# Side-chain changes in a minibinder against YhcF

The target was YhcF, a putative HTH-type transcriptional regulator from Bacillales.

Target sequence: MKEETELLPDHFQTDPSRPIYEQFVEQIRARIVSGLIPAGSRLPSVRDLAADRRVNPTTAARTYQELERKKLIVTYRGQGTFVTNSADTIQEARKEMAVEAVRQFKDIAQSLGLTVNEMIQLADQEEA

Starting binder: SPELRRKIARLRDALRRIERAYDIARLLGAGDPGDEDVEELIDNLIRVYNALQNILERVIRALQ

Backbone model:
Amino acid sequence: MKEETELLPDHFQTDPSRPIYEQFVEQIRARIVSGLIPAGSRLPSVRDLAADRRVNPTTAARTYQELERKKLIVTYRGQGTFVTNSADTIQEARKEMAVEAVRQFKDIAQSLGLTVNEMIQLADQEEA
Amino acid sequence: SPELRRKIARLRDALRRIERAYDIARLLGAGDPGDEDVEELIDNLIRVYNALQNILERVIRALQ
Repeated sequence: MKEETELLPDHFQTDPSRPIYEQFVEQIRARIVSGLIPAGSRLPSVRDLAADRRVNPTTAARTYQELERKKLIVTYRGQGTFVTNSADTIQEARKEMAVEAVRQFKDIAQSLGLTVNEMIQLADQEEA
Repeated sequence: SPELRRKIARLRDALRRIERAYDIARLLGAGDPGDEDVEELIDNLIRVYNALQNILERVIRALQ
């Protein structure tokens, strides 16, 4: 049983070709949608996130700004930042993530000069 | 061979992207067990990853 809510894995490895805040947003959103970060949970401050993950405070602030824009977290003045309690919002984020994952699969195929079907056929041929 | 080196770089990038997509898809599946579309996506990611690894190994050996 986890004794505390983890926003990110301890050894979250970032891709240097992408902005760190985008990768944090992607991971935190996935953890909210999956329930690893429960609805209504209190999140660390921007300062605490930055210190814990050893990133620039601007990176942590951008991360929270994007999550707020997506309505996945809410900041209450004087009380802190919390994961939304809206089940509808979380379900919409889940659908968006699924669409994005399929799109990434298509983008990977295109980077190799393949269609999605060709990439799957390639996997079939390698198993044979 | 500059062509083979470019192909290796593209394959490595594709593998990193697949790993990232797999991490996200696995979390989606954990939040909604039994979602057949997510389960199919996870299976495709694993299968394509293994295939690209095999191709990468063959391309690297072609440089030798």

Every structure and outcome here came from computational prediction, and none was confirmed by experiment.

## Step 1: Leu11Val/Arg17His

Leu11Val/Arg17His underperformed the starting baseline by a wide margin in silico and was dropped. In the binder's first helix, Leu11 had only grazed target Leu112, while Arg17 lay against target Ile108. The variant could not be placed reliably on the target. Histidine may lack the reach of arginine's long aliphatic stem, but the two changes were never tested separately.

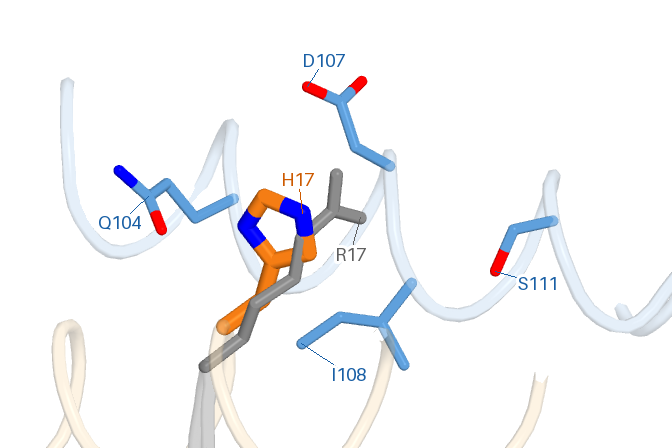
Arg17His near target Gln104, Asp107, Ile108 and Ser111, with the old side chain gray, the new one orange and target residues blue. These views use one predicted model apiece and draw its polar contacts as dashes; only those that persist from model to model count as bonds in the text.

## Step 2: Asn44Asp

With Asn44Asp, the design fell far below the baseline. Asn44, in the binder's second helix, had rested on target Ile120, and no dependable arrangement emerged for the variant. Since the two side chains are nearly the same size, the likely problem was a negative charge beside a hydrophobic surface.

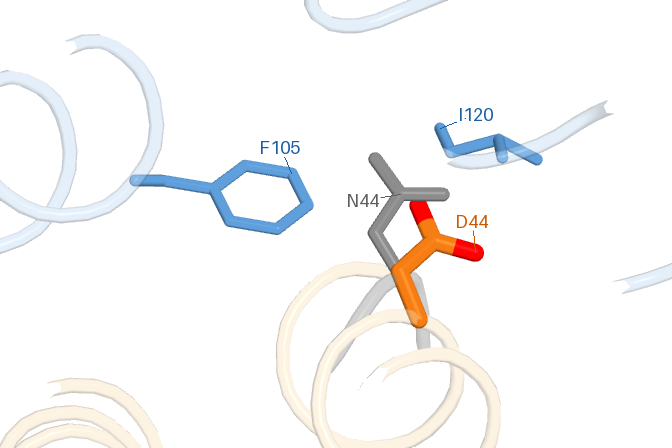
Asn44Asp with target Phe105 and Ile120.

## Step 3: Leu52Gly

Leu52Gly underperformed heavily. This second-helix leucine had met target Leu112, and without it the modelled complex became uncertain. Glycine removes the hydrophobic side chain and tends to destabilize helices, so either effect could have contributed.

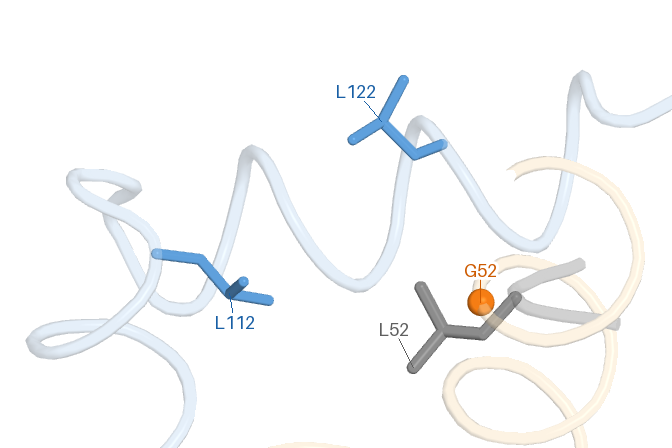
Leu52Gly beside target Leu112 and Leu122.

## Step 4: Asp32Met/Arg58Ile

The pair Asp32Met/Arg58Ile did much worse than the baseline in silico. Asp32, in the binder's loop, had contacted target Arg94, and second-helix Arg58 had formed a salt bridge with target Glu126. The variant had no trustworthy placement. Both changes replaced a complementary charge with a nonpolar group, a plausible cost that could not be divided between them.

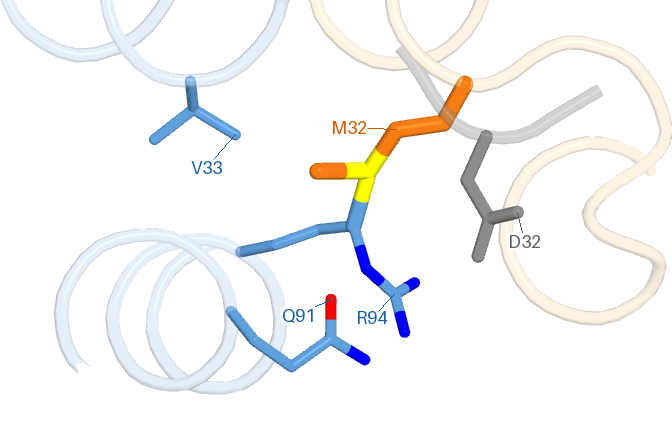
Asp32Met with target Val33, Gln91 and Arg94.

## Step 5: Leu28Gln

Leu28Gln underperformed severely, leaving the baseline as it was. Near the end of the binder's first helix, Leu28 had nestled against target Arg94, Met97 and Ala98, with a backbone hydrogen bond to Arg94. With glutamine, the binder's position was unresolved. A polar amide probably suited this largely nonpolar patch poorly.

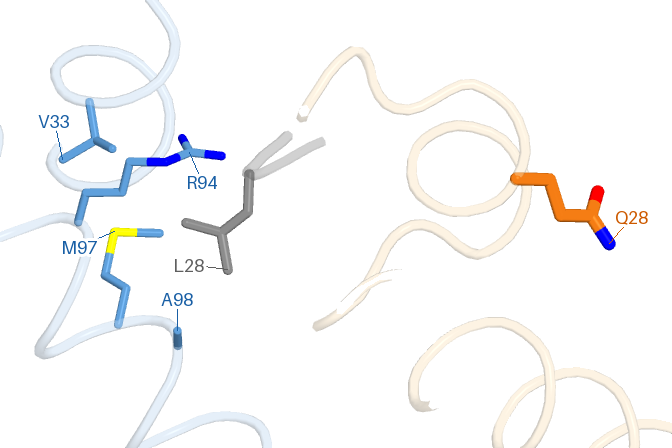
Leu28Gln laid onto the earlier design's pose, with target Val33, Arg94, Met97 and Ala98.

## Step 6: Ala14Gln

Ala14Gln underperformed and was set aside. In the binder's first helix, Ala14 had touched target Leu112, whereas glutamine met Ile108. Binder Ile18 and Ala21 picked up contacts around target Gln104, but binder Arg17, Leu28 and Leu52 lost target Ile108, Ala98 and Leu112, respectively. The longer side chain seemed to shift the binder out of a close fit.

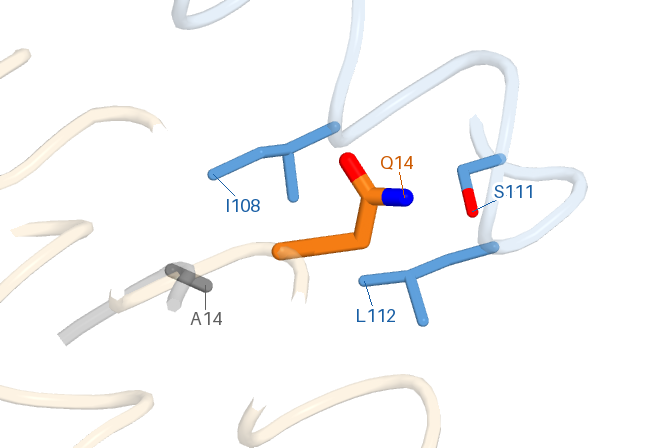
Ala14Gln near target Ile108, Ser111 and Leu112.

## Step 7: Gly29Phe/Asn54Arg

Gly29Phe/Asn54Arg outperformed the start in silico and became the baseline. In the binder's first helix, Gly29 had brushed target Arg94, while Phe29 found no consistent partner. In the second, Asn54 had skimmed target Glu126, and Arg54 lightly reached both Glu126 and Glu127. Binder Leu28 also lost target Ala98.

These contacts did not explain the gain. A positive charge near the glutamates may have helped, as may replacing a helical glycine.

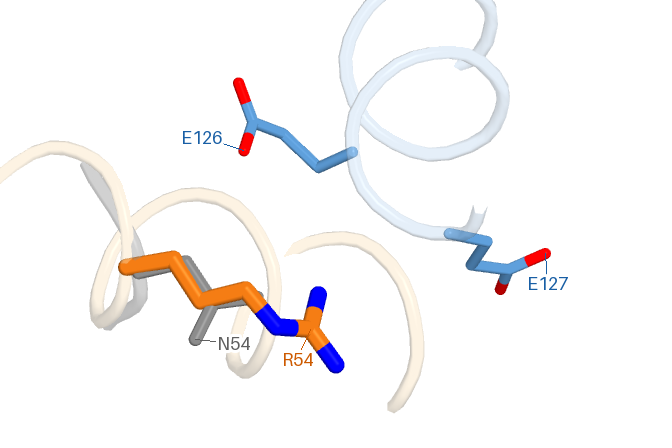
Asn54Arg beside target Glu126 and Glu127.

## Step 8: Leu28Ile

Leu28Ile outperformed the new baseline and was carried forward. Binder Leu28 had contacted target Met97 and made the backbone hydrogen bond to Arg94. Isoleucine lacked that bond but sat against Arg94, Met97 and Ala98, while binder Leu27 gained target Ser34. Branching closer to the backbone apparently gave a better fit at the same size and hydrophobicity.

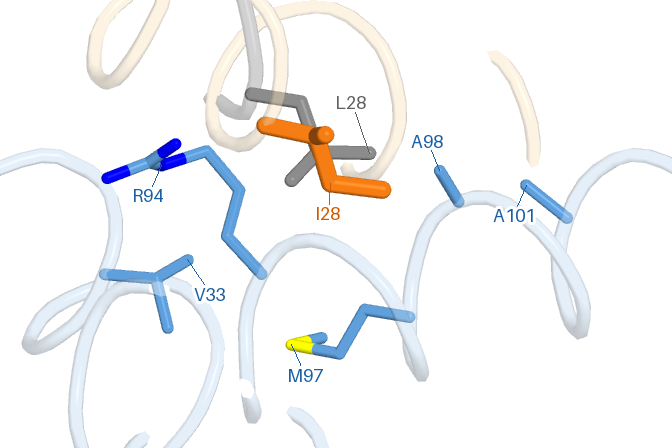
Leu28Ile among target Val33, Arg94, Met97, Ala98 and Ala101.

## Step 9: Ala21Leu

Adding Ala21Leu gave a design that outperformed the baseline in silico and replaced it. Ala21, in the binder's first helix, had made no lasting contact with the target. Leucine reached target Ala101, Gln104 and Phe105, probably filling a mostly hydrophobic gap that a methyl group left open.

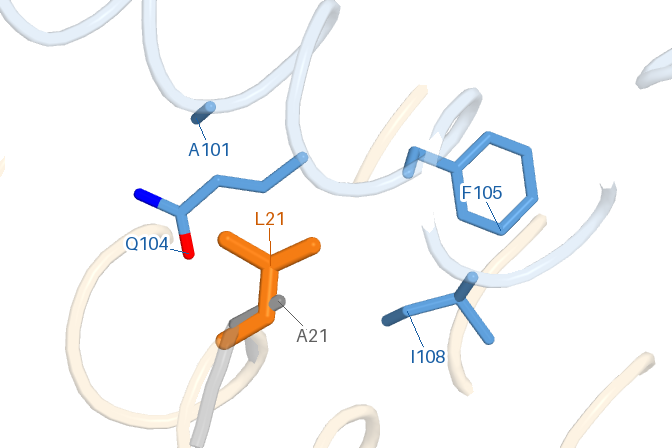
Ala21Leu with target Ala101, Gln104, Phe105 and Ile108.

## Step 10: Ile24Tyr

Ile24Tyr underperformed and was not kept. The first-helix isoleucine had leaned on target Glu26 and Ala30. Tyrosine contacted target Ala30, Met97 and Ala101 and hydrogen-bonded to Arg29 and Glu100, while the binder's own Ala30 gained target Ser34. The added contacts did not account for the decline, though accommodating the ring and desolvating its hydroxyl may have cost more than they returned.

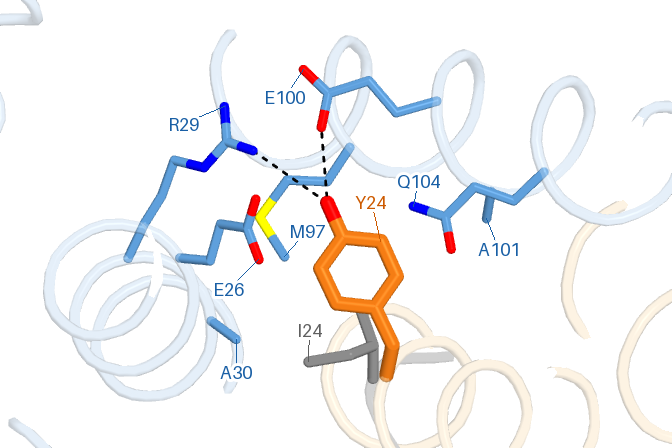
Ile24Tyr among target Glu26, Arg29, Ala30, Met97, Glu100 and Ala101.

## Step 11: Ile24Glu/Ala51Glu

Together, Ile24Glu/Ala51Glu greatly underperformed in silico. Binder position 24 traded target Glu26 and Ala30 for Met97 and put its new charge near Glu100. Second-helix Ala51 had contacted target Ala123 and Glu126, whereas Glu51 met Leu122 and lay close to the negative Glu126.

Binder Arg54 gained a salt bridge to Glu126, but binder Arg47 lost its bridge to target Asp124, and binder Asn44 left target Phe105 and Ile120. Charge repulsion was a likely cause at either site or both.

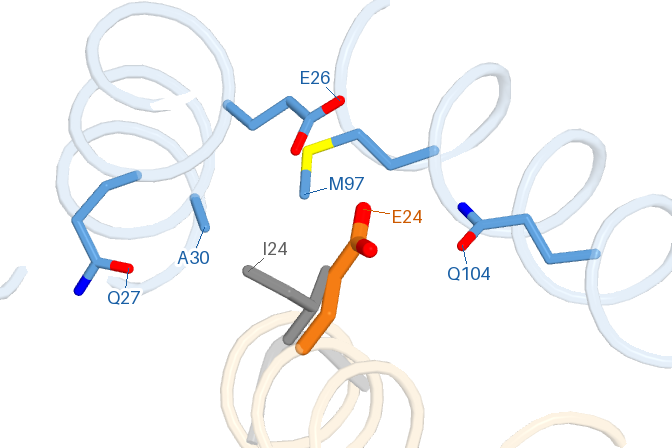
Ile24Glu with target Glu26, Gln27, Ala30, Met97 and Gln104.

## Step 12: Arg54Asn/Leu56Ala

Arg54Asn/Leu56Ala underperformed, so the baseline stood. In the binder's second helix, Arg54 had lain against target Glu126, which asparagine only grazed. Neither residue at position 56 engaged the target consistently, and binder Arg47 gained target Ala123. The result fitted a useful role for Arg54, but losing Leu56 might instead have weakened the binder's own fold.

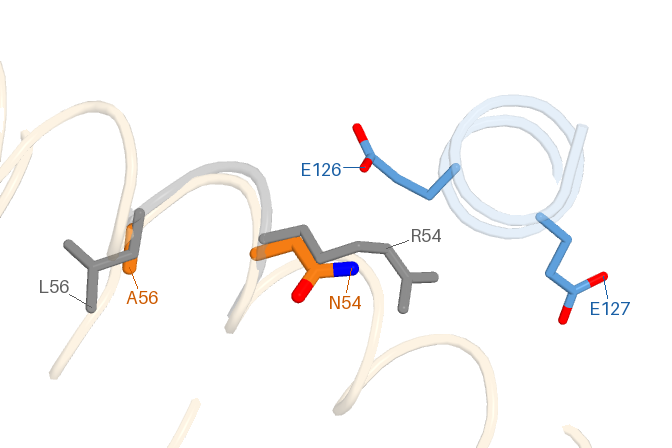
Arg54Asn/Leu56Ala with target Glu126 and Glu127.

## Step 13: Ile28Phe

Ile28Phe fell far short of the baseline in silico. Binder Ile28 had contacted target Met97 and Ala98, while phenylalanine met Val33 and Met97. Binder Leu27, Asp32 and Leu41 lost target Ser34, Arg94 and Ala101, respectively, suggesting that the ring pushed its neighbours away. Taken with the glutamine result, this pointed to a need for a medium-sized aliphatic residue.

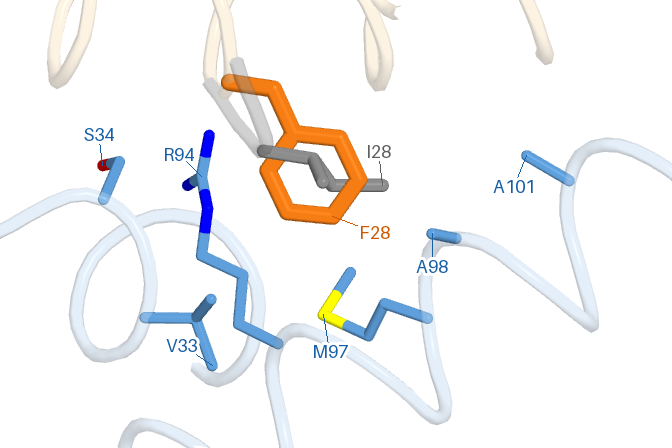
Ile28Phe among target Val33, Ser34, Arg94, Met97, Ala98 and Ala101.

## Step 14: Ala51Gly

Ala51Gly roughly matched the baseline and was not adopted. Binder Ala51's contacts with target Ala123 and Glu126 became marginal with glycine. Binder Val48 gained target Ile120, and binder Leu52 lost target Leu112. The methyl group seemed to contribute little overall.

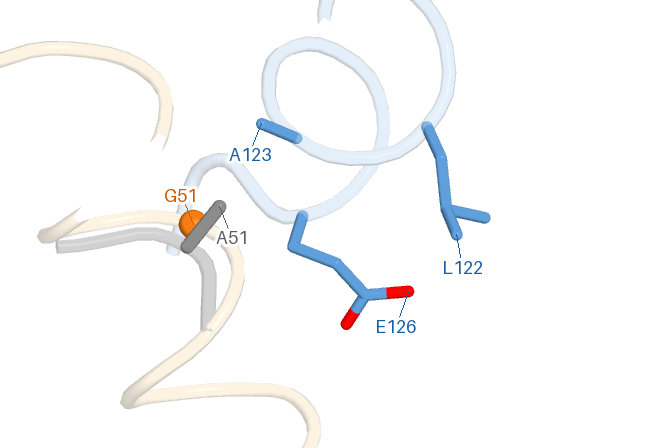
Ala51Gly near target Leu122, Ala123 and Glu126.

## Step 15: Leu21Trp

With Leu21Trp, the binder underperformed sharply in silico. Tryptophan kept leucine's contacts with target Ala101 and Gln104 but exchanged Phe105 for Glu100. Gains elsewhere included a salt bridge from binder Arg20 to target Glu26. However, binder Asp32 and Asp35 both lost interactions with target Arg94, and binder Leu27 left target Ser34. The gap that suited leucine was probably too small for an indole ring.

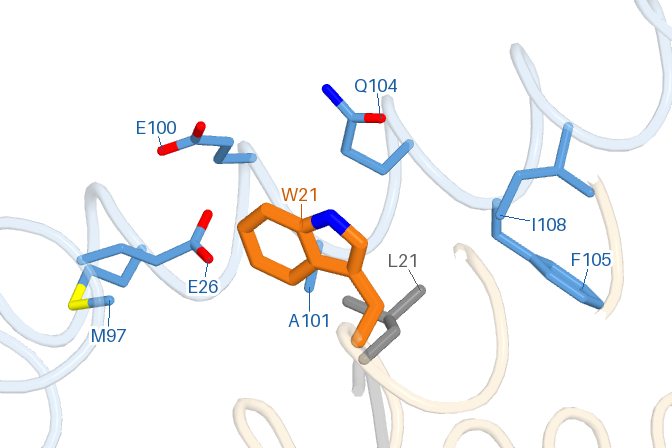
Leu21Trp with target Glu100, Ala101, Gln104 and Phe105.

## Step 16: Val48Tyr

Val48Tyr underperformed by a large margin. The second-helix valine had sat against target Phe105 and Met119. Tyrosine retained both and added Ile120 and Ala123, while binder Asn44 lost Ile120. Crowding or a buried hydroxyl may have been responsible, though the contacts alone did not settle it.

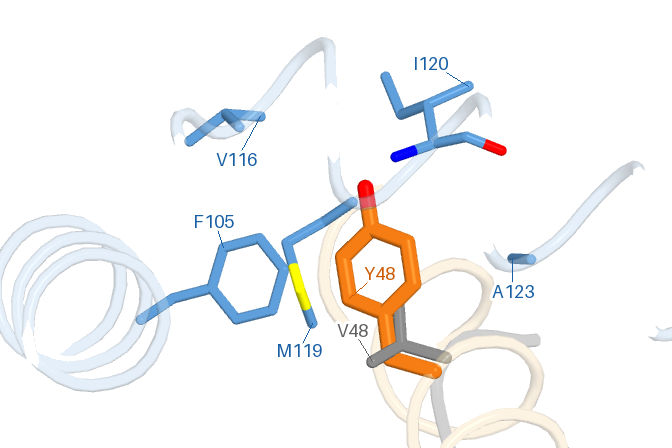
Val48Tyr among target Phe105, Val116, Met119, Ile120 and Ala123.

## The resulting design and what the target wants

The best design came from step 9. It carried Ala21Leu/Leu28Ile/Gly29Phe/Asn54Arg and far outperformed the start in silico, with a confidently predicted interface.

Final binder: SPELRRKIARLRDALRRIERLYDIARLIFAGDPGDEDVEELIDNLIRVYNALQRILERVIRALQ

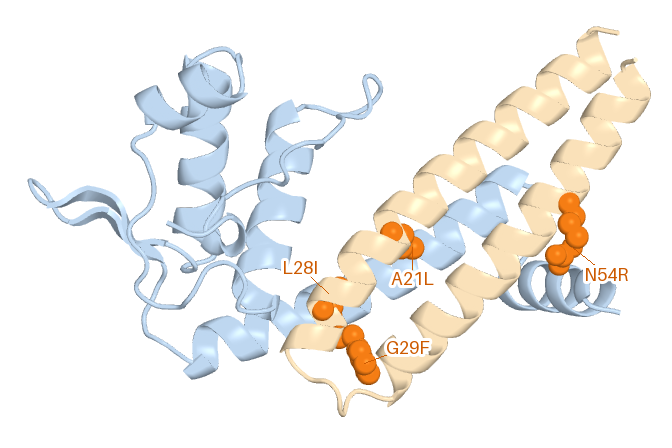
The whole final complex, with the target pale blue, the binder pale orange and the side chains that differ from the start as orange spheres.

The predictions favored a closely fitted aliphatic face. The clearest gains were binder Leu21 against target Ala101, Gln104 and Phe105, and binder Ile28 against target Met97 and Ala98. They also favored keeping the binder's small Ala14, neutral Asn44, and hydrophobic Ile24, Val48 and Leu52, while position 51 tolerated alanine or glycine.

Around that face, the favored design placed complementary charges: binder Asp32 and Asp35 by target Arg94, and binder Arg47, Arg54 and Arg58 by the target's Asp124, Glu126 and Glu127. Support for these came from modelled contacts and paired changes, so their individual value remained uncertain.

The predictions disfavored the aromatics tried at binder positions 21, 24, 28 and 48, glutamine at 14 or 28, aspartate at 44, glycine at 52, and the glutamate pair at 24 and 51. Matching size and polarity to each site appeared to matter more than adding contacts.